# Editing an antibody Fv against a DUF3168 domain-containing protein

The starting design was an antibody Fv that lay mainly across the β-strands of a DUF3168 domain-containing protein from Eggerthellaceae. Nothing here was measured; all structures and effects on binding were predicted.

Target: MDARELRRLLLETGMEVHYGHFTGDHPMPYLTYREVGTRDMSADNRALVRTRRWDIDLYTRGKQPEASAKVEALLDAHGIRFSATEYEAADGAFLQTVYEVRLMA

Starting design: VH: QVHLEESGGGLVKPGGSLRLSCVASGFTFSKKILSWIRQAPGKGLEWLSYIDGSGRSTSNADSMKGRFTISRDNARSSLYLQVHSLRVEDTAVYYCARQPTKKSSKYGPFLHWGQGTLVTVSS VL: QSALTQPPSASGTPGQRVTISCSGSSSIIVDGYVHWYQQLPGTAPKLLIYSDYRRRSGVPDRFSGSRSGTSASLAISGLRSEDEADYYCAAWDSSTNRVVFGTGTKVTVL

Predicted complex (target, then binder):
Amino acid sequence: MDARELRRLLLETGMEVHYGHFTGDHPMPYLTYREVGTRDMSADNRALVRTRRWDIDLYTRGKQPEASAKVEALLDAHGIRFSATEYEAADGAFLQTVYEVRLMA
Amino acid sequence: QVHLEESGGGLVKPGGSLRLSCVASGFTFSKKILSWIRQAPGKGLEWLSYIDGSGRSTSNADSMKGRFTISRDNARSSLYLQVHSLRVEDTAVYYCARQPTKKSSKYGPFLHWGQGTLVTVSS
Amino acid sequence: QSALTQPPSASGTPGQRVTISCSGSSSIIVDGYVHWYQQLPGTAPKLLIYSDYRRRSGVPDRFSGSRSGTSASLAISGLRSEDEADYYCAAWDSSTNRVVFGTGTKVTVL
Repeated sequence: MDARELRRLLLETGMEVHYGHFTGDHPMPYLTYREVGTRDMSADNRALVRTRRWDIDLYTRGKQPEASAKVEALLDAHGIRFSATEYEAADGAFLQTVYEVRLMA
Repeated sequence: QVHLEESGGGLVKPGGSLRLSCVASGFTFSKKILSWIRQAPGKGLEWLSYIDGSGRSTSNADSMKGRFTISRDNARSSLYLQVHSLRVEDTAVYYCARQPTKKSSKYGPFLHWGQGTLVTVSS
Repeated sequence: QSALTQPPSASGTPGQRVTISCSGSSSIIVDGYVHWYQQLPGTAPKLLIYSDYRRRSGVPDRFSGSRSGTSASLAISGLRSEDEADYYCAAWDSSTNRVVFGTGTKVTVL
């Protein structure tokens, strides 16, 4: 799965989807996605099957189980394993949920 | 809004004891990993200990050497550090800090810090 | 003794770029994520960068983090007087199951 396929998948949630580092105001909930750096690539480069690490960030106003459920159901339906970590914004204005995933190239 | 507030610091003579407290609000306390971190005057940050949400799993720095005990009271949303046999080198600001919610990782960043409580060990 | 080494100081004039290195063993840097904290004089530390490169909400984009091998780096572009602070890296040491802070870097704006 490449970046275009991942974007198409995430758009099925009905949320805005943006790549990578992104500034400016966005209506929440929204998603961002980004390929993770060289450390993880070195660990995986020996396999005949190439995999890449991606972070998928969900931004919500407060905890919204329905939004996270949409993302998790979509990943589960495509057999994509993930770990999830919640980061509250420093000012309390939003919640960032980071999904770490591995995708086959 | 997440808030952490330390208390229980003060002036104590060598060999003395204190109980440091950190009262938390704005999050589900029982589900979060918390740590104590100290900073001696003019020195860097030193991590001391963490405790998981249940209170059953802890990790400690060598500098604690059985003199410091971390505990928590989830009913009171409170974290504690019991400090015994205090020495002059234990003089520091003591911070409590909180990690993000993560089920499979033992270490995340410290998202929120209290303002610290000063412990001064002096004759 | 800290297993994460930082330069003790760094300085620049307003508008310049300053970089701070954080060096450690494979069990610390390669196996896990590096986080960065800013400590303004007389205040508690604040999370600046987490998981190598991610800016904490509210942190200006002139702060950036990166890593290569057993080294991590914090960069401050467009240096401002308000950036004068102490900066600490931190990581998990998988060999001891403990959190480690770097030795700290004082940034001075000239």

Binder residues carry HC (heavy chain) or LC (light chain), and residues without a prefix belong to the target. Numbering runs sequentially along each chain, not by an antibody scheme.

CDR-H3 followed the strand from Thr85 to Glu88. HC Thr101 paired backbones with Glu86, HC Arg98 formed a salt bridge with Glu88, and HC Pro100, HC Pro109 and HC Leu111 gathered around Tyr87. CDR-L1 lay by Arg39, Arg53 and Glu100, while CDR-L2 stretched from Arg34, Asp55 and Asp57 to the loop around Ala90. Each round was built on, and compared with, the best design so far, called the reference.

## Round 1: HC Leu111→Val

Following HC Leu111→Val, the target was predicted to be bound less well than by the reference. The leucine had rested against Tyr87, and the shorter valine may have lacked that reach. The variant's pose was too uncertain to confirm this, and leucine stayed.

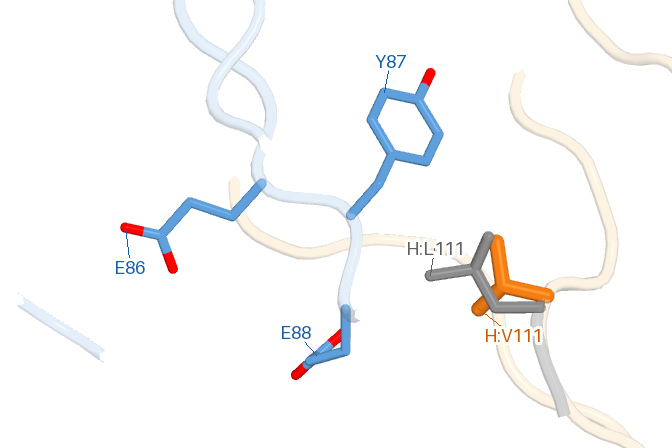
HC Leu111→Val near Glu86, Tyr87 and Glu88, with the old side chain gray, the new one orange and target residues blue. In every panel, a dashed line is a polar contact in that particular model; the text counts only contacts that most of the models share.

## Round 2: HC Lys102→Ser

The computed verdict on HC Lys102→Ser was that it stabilized binding. Lysine had only leaned on Thr85, whereas serine kept that contact and added a hydrogen bond to it. A short hydroxyl side chain seemed well matched to a threonine so close by. LC Arg67 lost its packing against Arg39, and the variant became the reference.

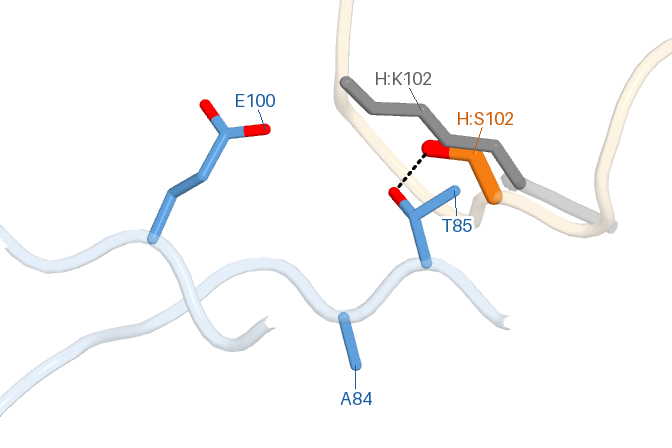
HC Lys102→Ser beside Ala84, Thr85 and Glu100.

## Round 3: HC Lys103→Arg and LC Tyr33→Arg

With HC Lys103→Arg and LC Tyr33→Arg, predicted binding improved over the reference. The lysine had scarcely reached Ala84, but HC Arg103 paired backbones with it and formed a salt bridge with the helix residue Glu72. LC Arg33 traded the tyrosine's hydrogen bond to Arg53 for salt bridges with Asp55 and Glu100, at the price of sitting near the like charge of Arg53. LC Val30 also gained a backbone hydrogen bond to Arg53.

Both arginines had found acidic partners, so this round alone could not divide the credit. Both were carried forward.

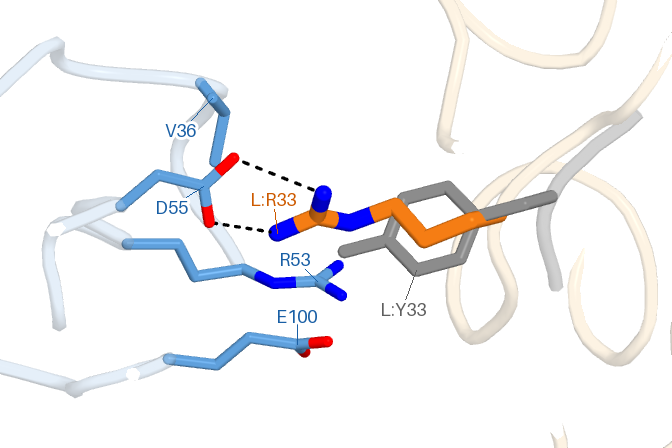
LC Tyr33→Arg among Val36, Arg53, Asp55 and Glu100.

## Round 4: LC Arg54→Lys

The LC Arg54→Lys variant looked, in the model, like a better binder than the reference. Lysine kept the arginine's salt bridges with Asp55 and Asp57 and its packing on Asp55 and Val98. Nearby, LC Ser57 regained contact with Ala89, while LC Tyr50 stopped packing on Gln96. These small shifts did not clearly explain the gain. The lysine was kept.

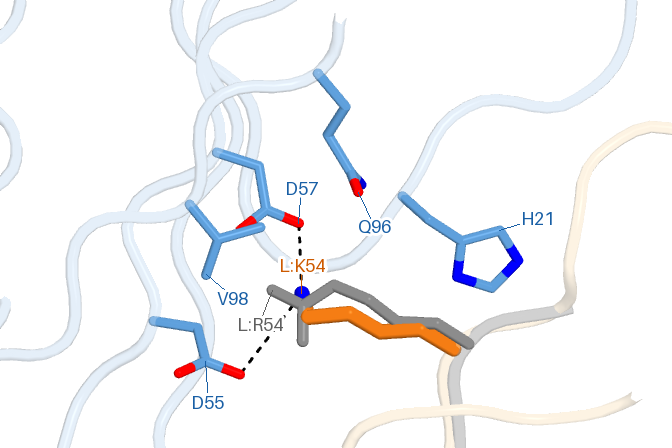
LC Arg54→Lys with Asp55, Asp57, Gln96 and Val98.

## Round 5: LC Tyr50→Glu

For LC Tyr50→Glu, the model expected binding to fall sharply. This framework tyrosine had packed on Tyr87 and hydrogen-bonded to Gln96. Glutamate still touched Tyr87 but lost the hydrogen bond, and LC Lys54 came away from Val98. Replacing a broad ring with a carboxylate, which is costly to strip of water, probably suited this spot poorly. The edit was dropped.

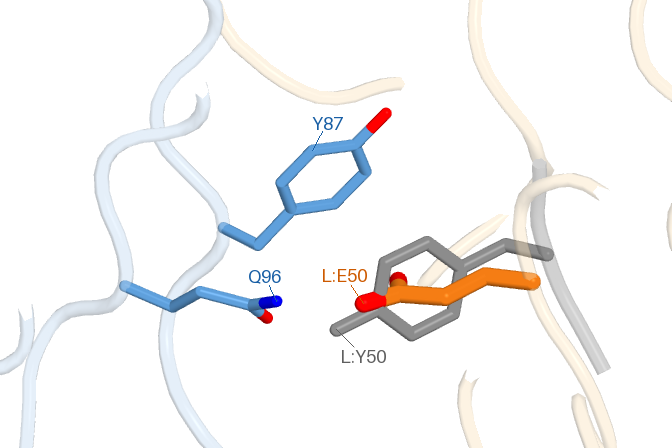
LC Tyr50→Glu facing Tyr87 and Gln96.

## Round 6: HC Arg103→Lys and LC Ser57→Tyr

When HC Arg103→Lys was combined with LC Ser57→Tyr, predicted binding went down. The lysine gave up both the Glu72 salt bridge and the backbone pairing with Ala84. The tyrosine kept the serine's contacts with Ala89 and Phe94 and reached Asp91, but lost the hydrogen bond to the Ala90 backbone. Either edit could have been responsible, and neither was retained.

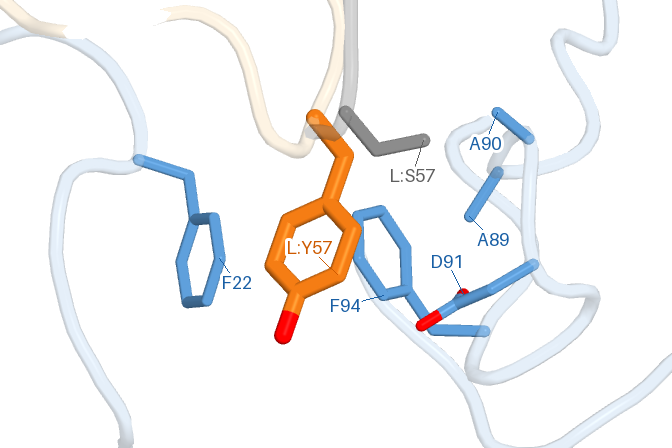
LC Ser57→Tyr by Ala89, Ala90, Asp91 and Phe94.

## Round 7: HC Ser102→Asp and LC Tyr53→Leu

Following HC Ser102→Asp and LC Tyr53→Leu, the target was expected to be bound far less well than by the reference. Aspartate lost the serine's hydrogen bond to Thr85 and only grazed the strand. The tyrosine had lain across Arg34 and Val36 while hydrogen-bonding to Asp55; leucine, lacking both ring and hydroxyl, kept only Arg34. With two sites weakened at once, the blame could not be assigned. The reference stood.

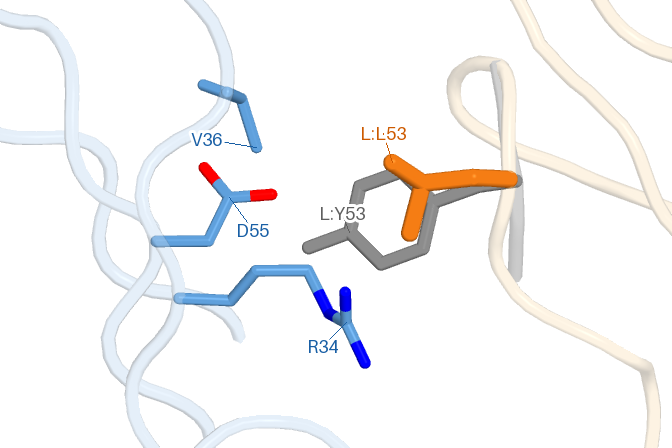
LC Tyr53→Leu near Arg34, Val36 and Asp55.

## Round 8: HC Ser102→Gly and LC Tyr53→Glu

HC Ser102→Gly with LC Tyr53→Glu was computed to be strongly destabilizing for binding. Glycine had no hydroxyl to offer Thr85 and made little contact. Glutamate stayed against Arg34 and found a hydrogen bond to His21, but it lost Val36 and put a negative charge beside Asp55, the tyrosine's former partner. Repulsion plausibly contributed, although the two edits were not separated. Both were discarded.

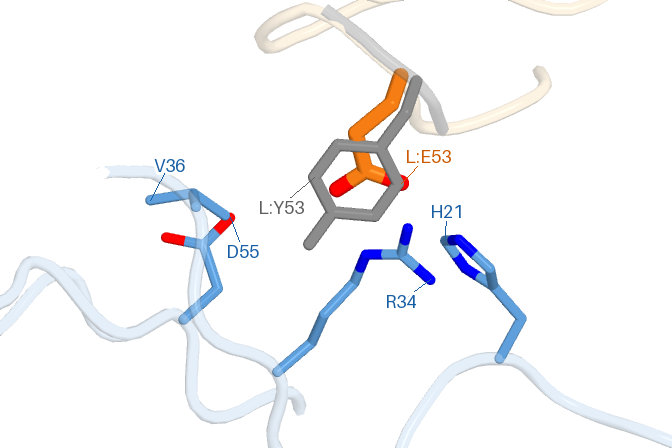
LC Tyr53→Glu with His21, Arg34, Val36 and Asp55.

## Round 9: HC Ser104→Asp

With HC Ser104→Asp, predicted binding remained about the same. Both side chains rested against Ser83, and the new charge found no salt-bridge partner. HC Ser102 gained a hydrogen bond to the Ala84 backbone without evident benefit. The position appeared to tolerate either small polar residue, and serine stayed.

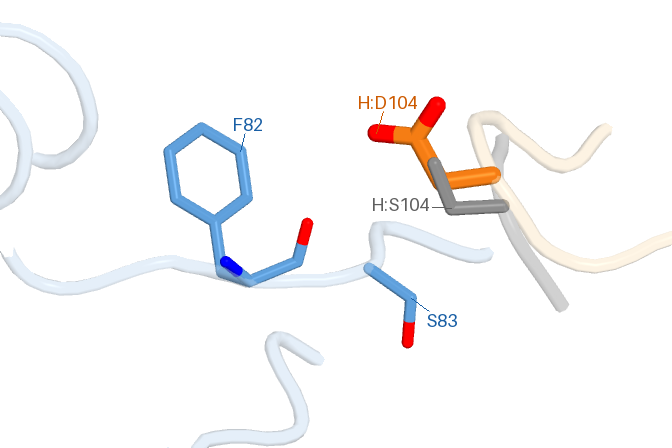
HC Ser104→Asp next to Phe82 and Ser83.

## Round 10: LC Ser51→Asn

The LC Ser51→Asn variant was modelled as neither a better nor a worse binder than the reference. Serine had only brushed Tyr87, while the longer asparagine hydrogen-bonded to it. The new bond may merely have repaid the cost of displacing water from the polar groups. The edit was not adopted.

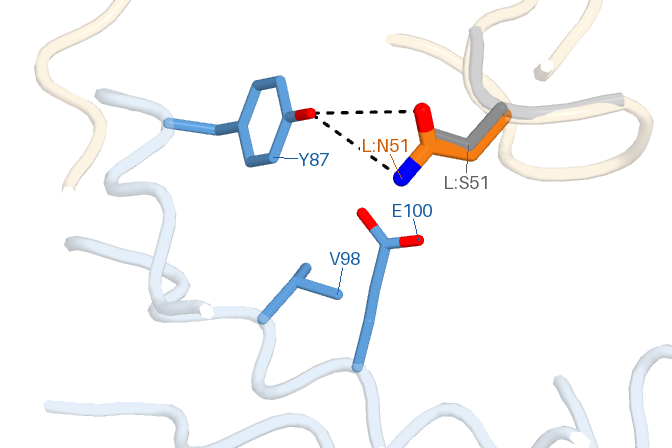
LC Ser51→Asn near Tyr87, Val98 and Glu100.

## Round 11: LC Arg56→Leu

For LC Arg56→Leu, the model expected binding to fall. Arginine had hydrogen-bonded to the Glu88 backbone and lain against Ala90, whereas leucine held no lasting contact with the target. Reaching that backbone seemed to require a long side chain with a polar tip, so arginine remained.

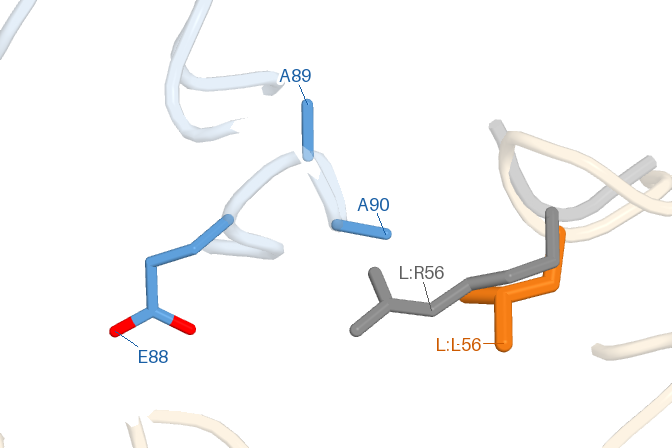
LC Arg56→Leu beside Glu88, Ala89 and Ala90.

## Round 12: LC Arg33→Tyr

Under LC Arg33→Tyr, predicted binding went down steeply. The restored tyrosine packed on Arg53 and Glu100 and hydrogen-bonded to the latter, but the salt bridges with Asp55 and Glu100 were gone, as was the Val36 contact. This reversal isolated one edit from round 3 and suggested that bridging the two acids outweighed any repulsion from Arg53. Arginine was kept.

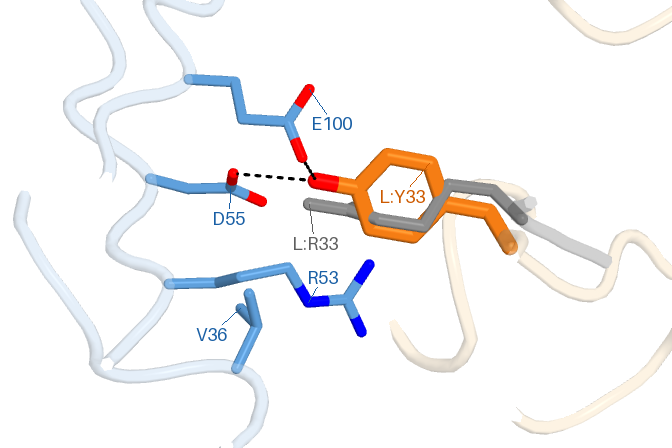
LC Arg33→Tyr among Val36, Arg53, Asp55 and Glu100.

## Round 13: HC Arg103→Trp

Following HC Arg103→Trp, the target was predicted to be held less well than by the reference. Tryptophan preserved the backbone pairing with Ala84 and packed against that residue, but could not form a salt bridge with Glu72. Together with the lysine in round 6, which also missed Glu72, this suggested a need for arginine's charge and reach. The reference was unchanged.

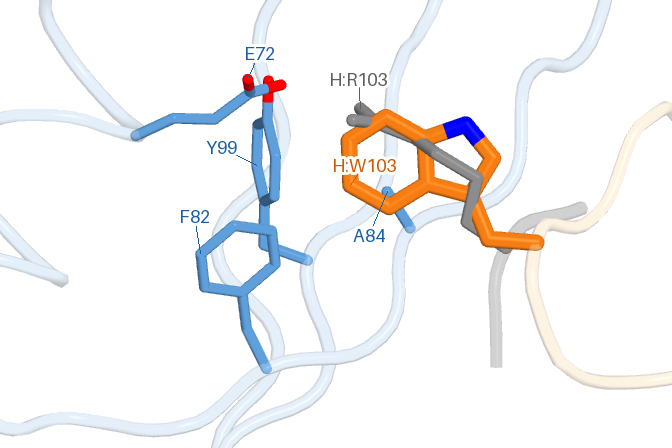
HC Arg103→Trp with Glu72, Phe82, Ala84 and Tyr99.

## Round 14: HC Leu34→Phe

The computed verdict on HC Leu34→Phe was that it stabilized binding. Neither side chain at this CDR-H1 position made sustained contact with the target, and the differences appeared in CDR-H3. HC Lys106 gained a salt bridge with Glu100, though close to Arg53, HC Ser102 hydrogen-bonded to the Ala84 backbone, and HC Leu111 left Tyr87. The larger ring may have repositioned the loop through packing within the antibody. The variant became the reference.

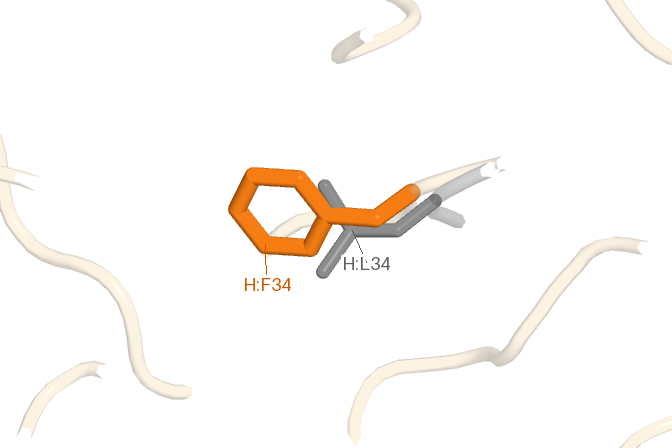
HC Leu34→Phe, with no target residue close enough to be drawn.

## Round 15: LC Tyr53→Asn

With LC Tyr53→Asn, predicted binding deteriorated greatly. Asparagine was probably too small to replace a ring that covered Arg34 and Val36 and presented a hydroxyl to Asp55, but no reliable pose emerged to show this. Made alone, the edit supported the idea that losing the tyrosine had also mattered in rounds 7 and 8. Tyrosine stayed.

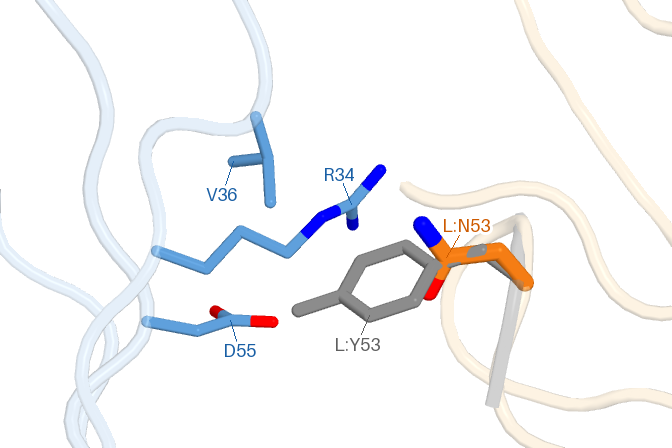
LC Tyr53→Asn near Arg34, Val36 and Asp55.

## Round 16: HC Lys32→Tyr and LC Lys54→Tyr

The variant with HC Lys32→Tyr and LC Lys54→Tyr looked, by prediction, like a far worse binder than the reference. Both residues at HC position 32 only skimmed Glu88. LC Tyr54 packed more widely than the lysine, adding Gln96, but replaced the salt bridges to Asp55 and Asp57 with hydrogen bonds. Extra packing by HC Ser104, HC Leu111 and LC Tyr50 did not compensate. Leaving the two aspartates without their countercharge was the likelier cause, though the HC edit could not be excluded. Neither edit was kept.

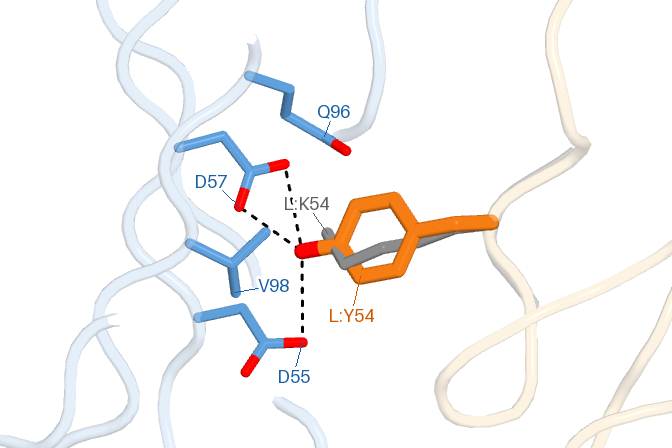
LC Lys54→Tyr with Asp55, Asp57, Gln96 and Val98.

## The final design

The best design came from round 14 and carried HC Leu34→Phe, HC Lys102→Ser, HC Lys103→Arg, LC Tyr33→Arg and LC Arg54→Lys. It was predicted to bind far better than the starting design, and its interface was modelled with confidence.

Final design: VH: QVHLEESGGGLVKPGGSLRLSCVASGFTFSKKIFSWIRQAPGKGLEWLSYIDGSGRSTSNADSMKGRFTISRDNARSSLYLQVHSLRVEDTAVYYCARQPTSRSSKYGPFLHWGQGTLVTVSS VL: QSALTQPPSASGTPGQRVTISCSGSSSIIVDGRVHWYQQLPGTAPKLLIYSDYKRRSGVPDRFSGSRSGTSASLAISGLRSEDEADYYCAAWDSSTNRVVFGTGTKVTVL

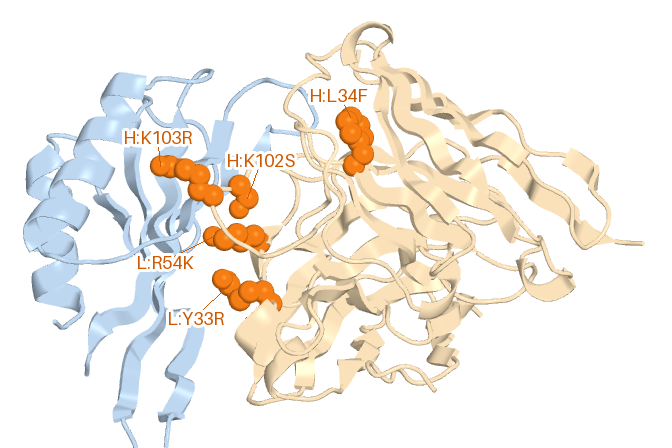
The whole final complex, with the target pale blue, the binder pale orange and the side chains that differ from the start as orange spheres.

## What this target wanted from a binder

The predictions favored positive side chains placed to reach the target's acids: LC Arg33 between Asp55 and Glu100, LC Lys54 against Asp55 and Asp57, and HC Arg103 toward Glu72. HC Arg98 and HC Lys106, neither edited, added salt bridges with Glu88 and Glu100.

They also favored tyrosines that both packed and hydrogen-bonded, with LC Tyr53 on Arg34, Val36 and Asp55, and LC Tyr50 on Tyr87 and Gln96. CDR-H3 did best with its backbone paired to Ala84 and Glu86, a small hydroxyl at HC position 102, and phenylalanine away from the interface at HC position 34. LC Arg56 and LC Ser57 held the backbone at Glu88 and Ala90. HC position 104 and LC position 51 each accepted a polar substitute without gain.

The predictions argued against trading salt bridges for aromatic bulk, replacing either tyrosine with a smaller or acidic residue, shortening HC Leu111, or putting leucine in place of LC Arg56.